# Reshaping a nanobody against bacterial tRNA-specific adenosine deaminase

The target, a bacterial tRNA-specific adenosine deaminase: MDQPLPTHEDWMQMAIALAEEAGNVGEIPVGAVVVNAMGEVLATGQNRKQRDQNPIAHAEMLAIQTACRRLGHWRLNECTLYVTLEPCPMCTGAIIQARLGLLVYGTPDPKTGTIDSVFDLAASAASNHHLQSLGGVCQEQCREQLQDWFAQHRARKKQQSLVS

The starting nanobody: QLQLVESGGGLVQAGGSLRLSCTASGFSLYMGWFRQGPGKEREFVASILWFSGRTYYADSVKGRFTISRDNAKNTLYLQMNSLKSEDTAVYYCATGRLDGGVFNIRYNYDYWGKGTRVTVSS

Co-folded model of the target and the binder:
Amino acid sequence: MDQPLPTHEDWMQMAIALAEEAGNVGEIPVGAVVVNAMGEVLATGQNRKQRDQNPIAHAEMLAIQTACRRLGHWRLNECTLYVTLEPCPMCTGAIIQARLGLLVYGTPDPKTGTIDSVFDLAASAASNHHLQSLGGVCQEQCREQLQDWFAQHRARKKQQSLVS
Amino acid sequence: QLQLVESGGGLVQAGGSLRLSCTASGFSLYMGWFRQGPGKEREFVASILWFSGRTYYADSVKGRFTISRDNAKNTLYLQMNSLKSEDTAVYYCATGRLDGGVFNIRYNYDYWGKGTRVTVSS
């Protein structure tokens, strides 16, 4: 009965598995999980940009949308979002608008990350929500997952180019 | 189609041991064991977060039962030791996936096996 709730690492492992599923079908492997304070998973998401031909179908966006739909309201202030890759400007904006209580991410994104990498969008004048965040959870595993996928993706693209 | 197939049930004397197995045919985020005794509601026994390996137990089985998994065989196990007559039940394997409603590691499961009967005699 008094067993502890899953840790940040436990939830990130779930996000990593969702990312792997996306990677296996040709998407950049990013996975996301929204969890409430009682340890219930409200939503999951994985990258679907290619499958849906939709530039905003990022793991975070899909997980936030589903969580709000299931709760029947837009505020996620008592929820934690776990995502394998540091959110981009679009997803950080959505996280701010959803009033996420805590963002936990795996690996930094030096190119487009707007929590701790390129700049802190949530601390900027454009933000109306004080976002709490924690980066680096399962960082090595999340980074290796992306690096391995990109290496394989380059090999597939080279093979397709040789056929065309 | 996700399929869950339990095995390992049977008749055992009190104080004895059994090991239940459940083979899954697809992707699972977490799995668990539940049981339903005669005239009782189905109750939680144990669960495991599939990829991290973190486990949870009902108080009534803690210290006597061990849940584990073999990722390569996609198989869930329940080792039941020091069995008591109140452990008599049909034991069900269950899985949590992306296509269910709200996921809760202890009681929100999307897919269920047919069950395997365990009878503990005095």

The site comprised the target's N-terminal loop (Gln3, Pro6), a helix with acidic Asp10 and Glu21 flanking nonpolar Met14 and Ala17, and a strand bearing Glu40 and Val41. Target Arg70 lay nearby on another helix. Residues are numbered sequentially along each chain, not by an antibody convention.

Each step made one or more replacements in the best design so far and was judged against it. All structures and effects described here are computed predictions, untested by experiment.

## The helix face and the Arg70 edge

Step 1 combined F27I and N104D. Nanobody Phe27 had rested on target Ala17 and Glu21, and Asn104 on target Glu40. The pair was expected to reduce affinity sharply, and no reliable binding pose emerged. Isoleucine may have covered the helix less well, or aspartate may have repelled Glu40.

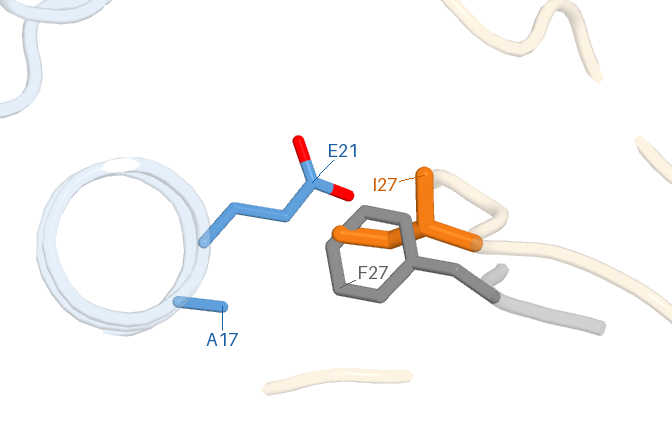
F27I beside Ala17 and Glu21, with the old side chain gray, the new one orange and target residues blue. Throughout, dashed lines are the polar contacts of just the one model drawn; the discussion ignores those that don't recur across predictions.

In step 2, D99R reversed the charge of a residue that had no persistent contact with the target. This alone was expected to reduce affinity greatly. The complex could not be modelled with confidence, but repulsion between the new arginine and target Arg70 was a plausible cause.

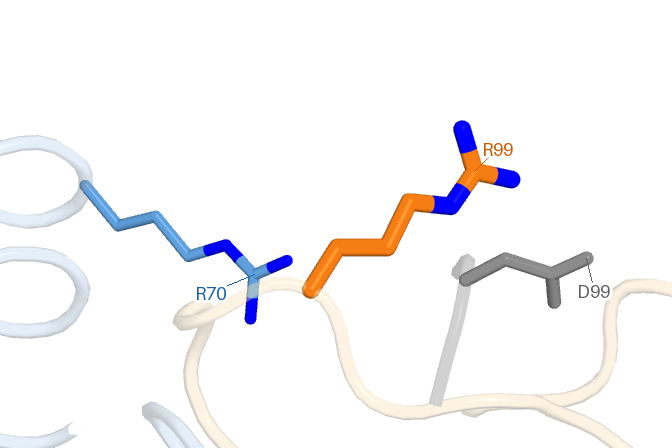
D99R overlaid on the earlier pose, near target Arg70.

Step 3 paired F51L, at a residue lying against target Ala17, with Y107F, at one lacking a steady partner. The replacements were expected to reduce affinity, and the pose became uncertain. A flat ring may cover the small alanine better than leucine does, although loss of the Tyr107 hydroxyl could also have mattered.

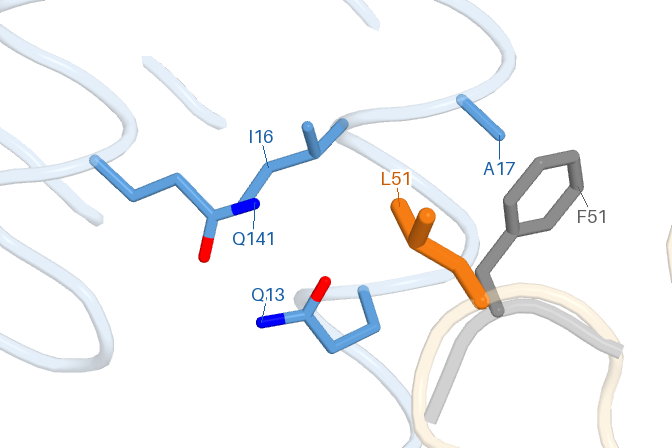
F51L with target Gln13, Ile16, Ala17 and Gln141.

Step 4 introduced L29I, F51Y and G100S. Leu29 had touched target Met14, Phe51 had touched target Ala17, and Gly100 had only grazed target Arg70. Reduced affinity was expected. With no dependable pose to inspect, the effects of branching at 29, a hydroxyl at 51 and a less flexible backbone at 100 could not be separated.

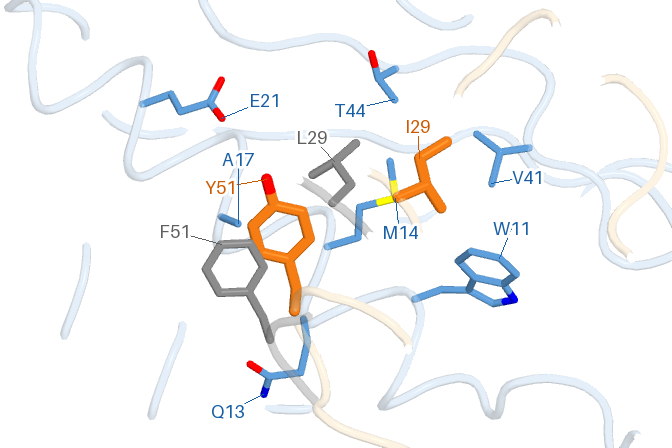
F51Y and L29I among target residues including Gln13, Met14 and Ala17.

## The strand and the Asp10 patch

Step 5 made the single replacement V102I, where valine had leaned on target Glu40. It was expected to enhance affinity greatly and was carried forward. Ile102 kept that contact and also reached target Leu42, so its extra carbon probably buried nonpolar surface that valine had left open.

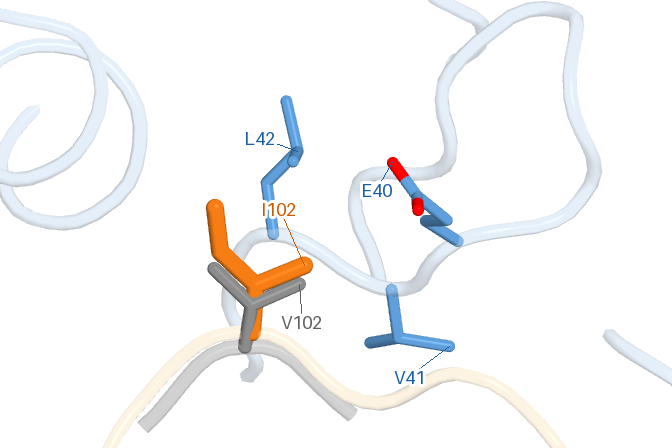
V102I against target Glu40, Val41 and Leu42.

R54N, R97K and G101D made up step 6. Arg54 and Arg97 had formed salt bridges with target Asp10 and Glu21, respectively, while Gly101 brushed target Arg70. A large reduction in affinity was expected, and the nanobody could not be placed reliably. Short, neutral asparagine cannot form the bridge to Asp10, which made it a likely contributor, though not an isolated one.

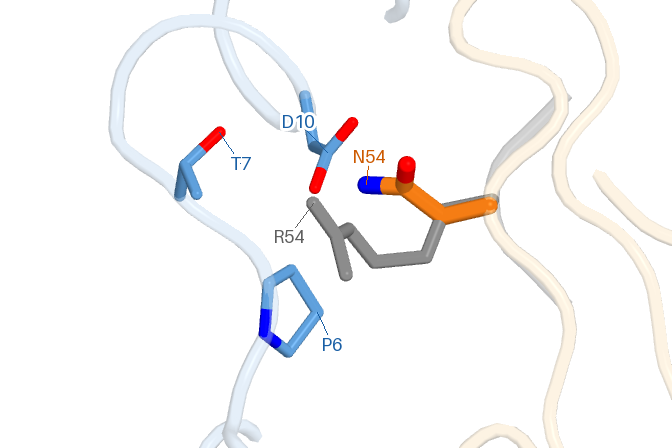
R54N overlaid on the earlier pose, with target Pro6, Thr7 and Asp10.

## The periphery and the nonpolar center

Step 7 brought S28V and Y109F to positions without steady target contacts. Together they were expected to enhance affinity, and both joined V102I in the best design so far. Neither new side chain engaged the target, and nanobody Leu98 lost its packing against target Thr44, so the contacts did not explain the gain.

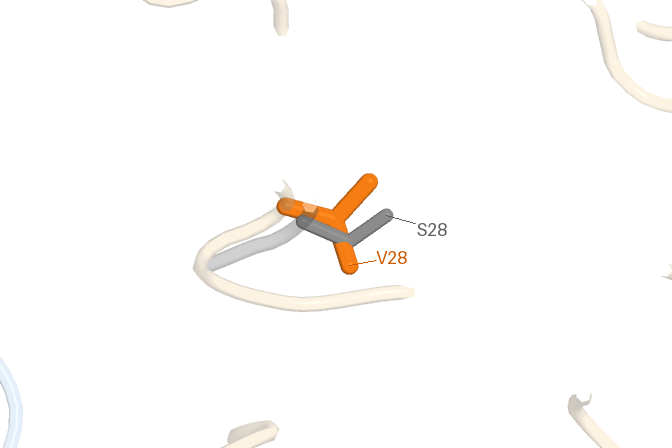
S28V, with no target residue close enough to be drawn.

Step 8 tried L29P, F51Y and F103Y. Leu29 had covered target Met14 and Leu18, and Phe51 target Gln13 and Ala17. Phe103 had lain against target Val41, their backbones joined by a hydrogen bond. The set was expected to reduce affinity severely. Both tyrosines preserved the old contacts, but Pro29 scarcely reached Met14, and nanobody Tyr56 left target Pro6. Loss of leucine's nonpolar packing seemed the likeliest cause.

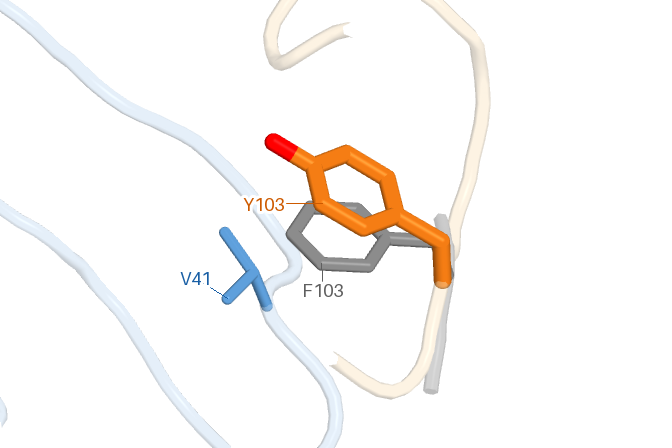
F103Y beside target Val41.

In step 9, L49G removed a side chain that had nestled against target Pro6 and Asp10. Affinity was expected to fall steeply, and no trustworthy pose remained. Glycine probably left a gap over the junction of the target's loop and helix, and may also have loosened the nanobody itself.

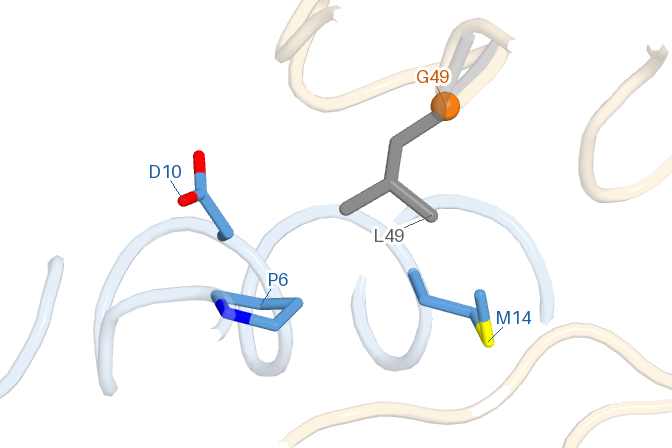
L49G overlaid on the earlier pose, with target Pro6, Asp10 and Met14.

Step 10 applied L29P and F103Y alone, again changing the partners of target Met14, Leu18 and Val41. This pair was expected to reduce affinity greatly, leaving the pose unresolved. F51Y had therefore been unnecessary for a large loss. Suspicion stayed on proline, which restricts the backbone and lacks leucine's reach.

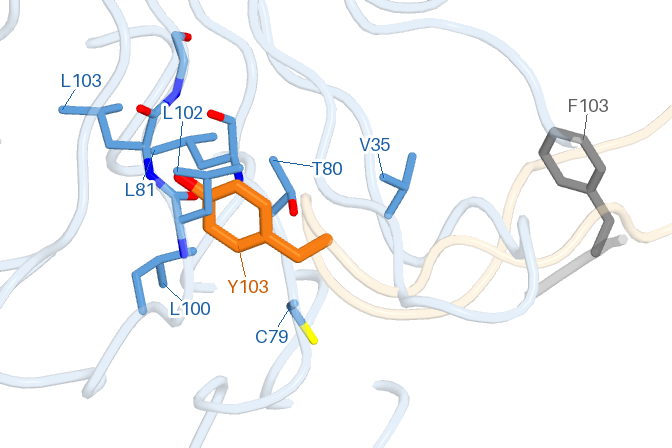
F103Y overlaid on the earlier pose, with target residues including Val35, Leu81 and Leu102.

## Along the strand at Glu40 and Val41

Step 11 tested N104R, where asparagine had sat against target Glu40. The replacement was expected to reduce affinity sharply. Arg104 made only glancing contact with Glu40 and formed no salt bridge, while nanobody Leu98 gained a backbone hydrogen bond to target Thr44. The long side chain may have fitted poorly despite its complementary charge.

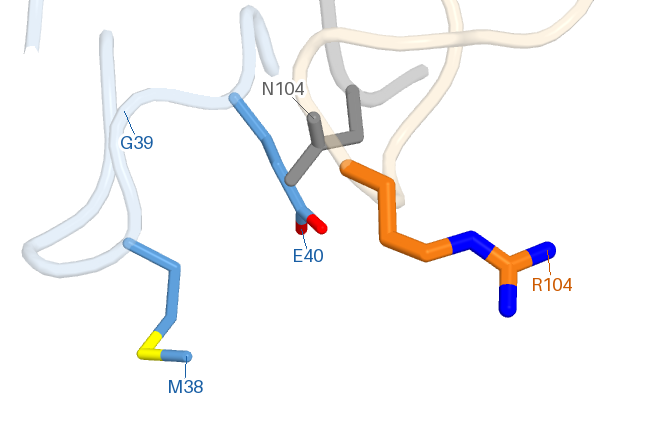
N104R near target Met38, Gly39 and Glu40.

Step 12 combined L98P, F103I and N104S. The Leu98 backbone had bonded to target Arg70, Phe103 had held target Val41, and Asn104 had touched target Glu40. Affinity was expected to stay about the same, and the replacements were not kept. Pro98 bonded through its backbone to target Thr44 instead, while Ile103 and Ser104 merely skimmed the strand. The new bond may have offset those losses.

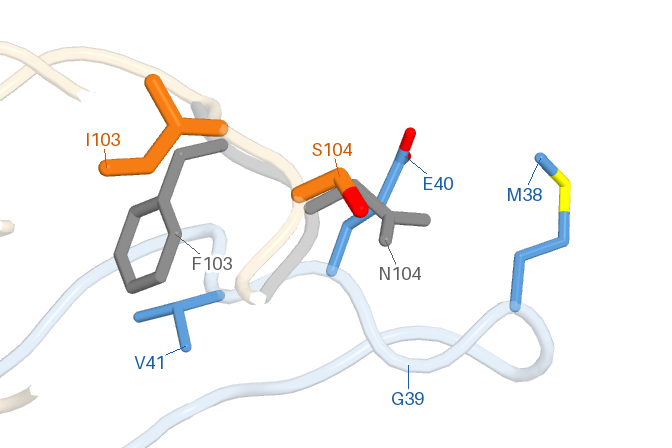
F103I and N104S along target Met38, Gly39, Glu40 and Val41.

Step 13 grouped F51Y, F103Y and N108D. Phe51 had contacted target Gln13 and Ala17, Phe103 had contacted target Val41, and Asn108 had no lasting partner. The three were expected to enhance affinity and were carried forward.

Tyr51 retained its helix contacts, Tyr103 kept only the backbone bond, and Asp108 made no steady contact. Nanobody Gly101 gained a backbone bond to target Arg70 and Ile105 settled on target Val41, while Tyr56 and Asn104 lost their packing on target Pro6 and Glu40. The long binding loop may have seated better, though no single replacement could be credited. That both tyrosines were accommodated here further implicated proline in steps 8 and 10.

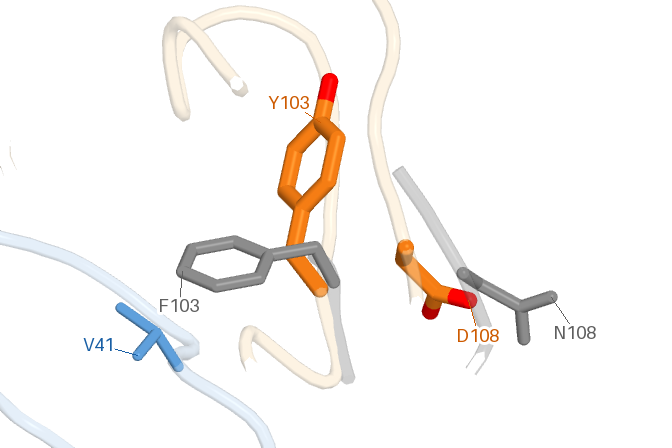
F103Y and N108D, with target Val41.

## Around Arg70 and the N-terminal segment

Step 14 made L29Y and L98W. Leu29 had packed against target Met14 and Leu18, and the Leu98 backbone had bonded to target Arg70. The pair was expected to reduce affinity strongly. Tyr29 kept both partners, but Trp98 had no stable contact, Phe27 lost target Ala17 and Leu18, and Tyr57 lost its backbone bond to target Gln3. The larger rings may have shifted the interface, and new contacts with target Pro4, Met38 and Val41 apparently did not compensate.

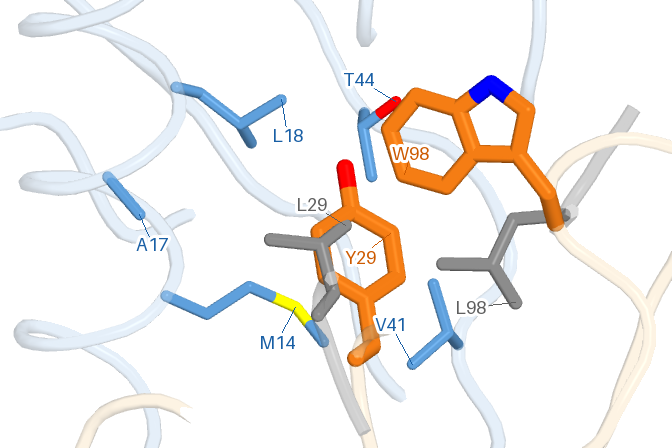
L29Y and L98W with target Met14, Ala17, Leu18, Val41 and Thr44.

In step 15, Y56Q accompanied D99Q and G101E. Tyr56 had lain on target Gln3 and hydrogen-bonded to the backbone of target Pro4, while the Asp99 and Gly101 backbones bonded to target Arg70. Greatly reduced affinity was expected, with no convincing pose. Two separate parts of the interface may have been disturbed at once.

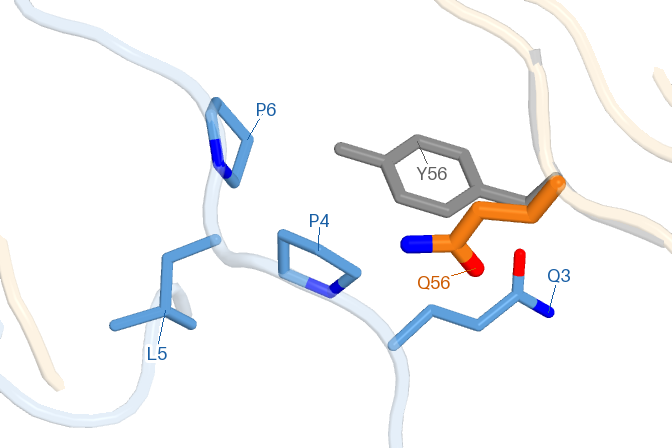
Y56Q overlaid on the earlier pose, with target Gln3, Pro4, Leu5 and Pro6.

Step 16 changed the same two backbone partners of target Arg70 through D99Q and G101Q. These replacements were expected to reduce affinity. Gln101 kept its bond, but Gln99 and Leu98 lost theirs. Leu98 now met target Val41, and Leu29 slipped from target Leu18. As in step 2, removing Asp99 may have made the loop a poorer match for the positive arginine.

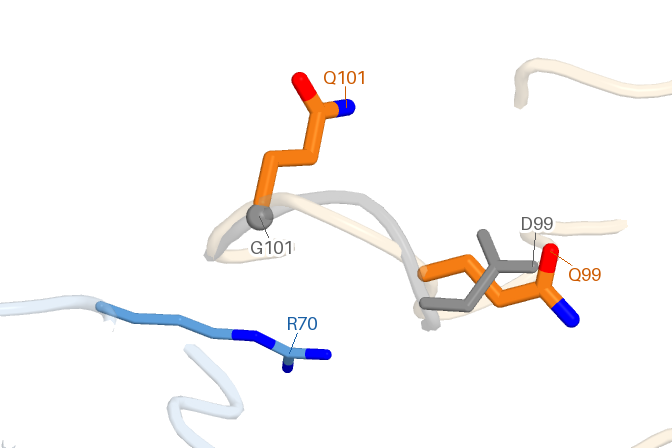
G101Q and D99Q around target Arg70.

Step 17 combined S52T, L98I and R106S. Ser52 had hydrogen-bonded to target Asp10 and fitted against it and Gln13, and Leu98 had bonded to target Arg70. Arg106 had made a salt bridge with target Asp2 and a hydrogen bond to the Gln3 backbone. The set was expected to reduce affinity markedly, and its pose was unreliable. Losing arginine's charge and reach could have been responsible, as could crowding from branches close to the backbone at 52 and 98.

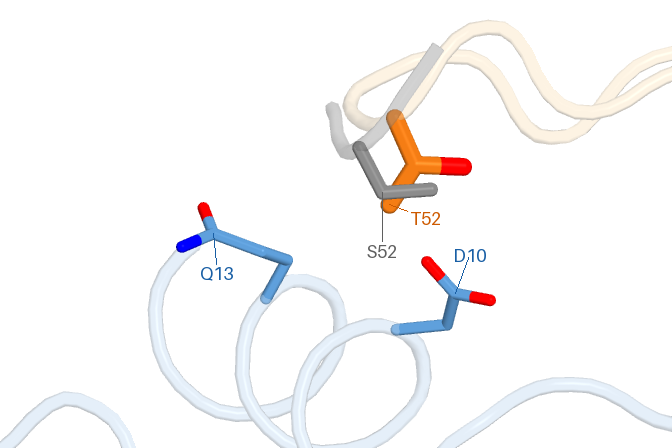
S52T beside target Asp10 and Gln13.

Step 18 paired Y56N with L98D, replacing the tyrosine that met target Gln3 and Pro4 and the leucine whose backbone met target Arg70. A steep reduction in affinity was expected. Asp98 formed a salt bridge with Arg70, Asn56 touched Gln3 and Pro4 without the hydrogen bond, and other contacts appeared at target Gln3, Met38 and Val41. However, nanobody Leu29, Tyr57 and Ile105 lost contacts with target Leu18, Gln3 and Val41, respectively. These scattered losses probably outweighed the new bridge.

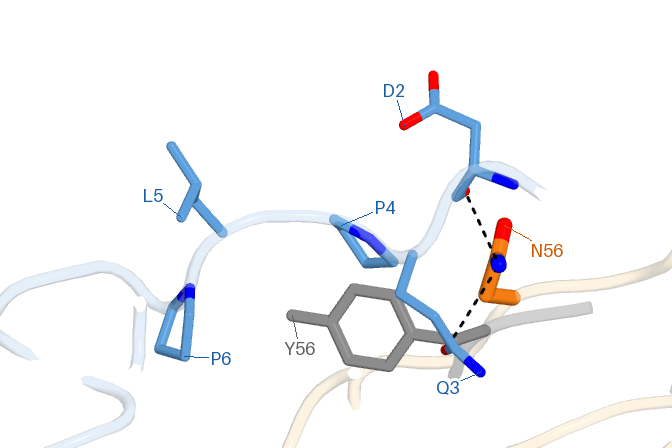
Y56N alongside target residues Asp2 through Pro6.

## The whole interface

The best design overall came from step 13. It carried S28V, F51Y, V102I, F103Y, N108D and Y109F, which together were expected to enhance affinity greatly over the starting nanobody.

Its sequence: QLQLVESGGGLVQAGGSLRLSCTASGFVLYMGWFRQGPGKEREFVASILWYSGRTYYADSVKGRFTISRDNAKNTLYLQMNSLKSEDTAVYYCATGRLDGGIYNIRYDFDYWGKGTRVTVSS

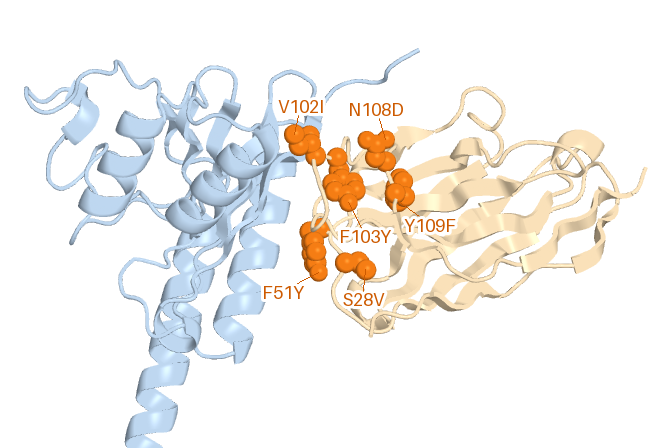
The final complex, with the target pale blue, the nanobody pale orange and side chains that differ from the start as orange spheres.

The predictions favored nonpolar and aromatic cover for the target helix from Gln13 to Glu21, supplied by nanobody Phe27, Leu29 and a ring at 51. Around target Asp10, they favored the bulk of Leu49, the small hydroxyl side chain of Ser52 and the charge of Arg54. The target's N-terminal loop was held by nanobody Tyr56, Tyr107, the Tyr57 backbone and positively charged Arg106.

At the strand, the clearest preference was for isoleucine at 102, long enough to reach target Leu42. The Tyr103 backbone paired with target Val41, and nonpolar Ile105 spanned target Trp11, Met14 and Val41. Target Arg70 was best met by the backbones of Leu98, Asp99 and Gly101.

The predictions argued most directly against glycine at 49 and arginine at 99 or 104, each tested alone. Combined replacements also cautioned against proline at 29, large rings at both 29 and 98, and amide side chains at 56. Overall, modelled affinity favored a modest extension of nonpolar contact over new opposite charges that disturbed the surrounding fit.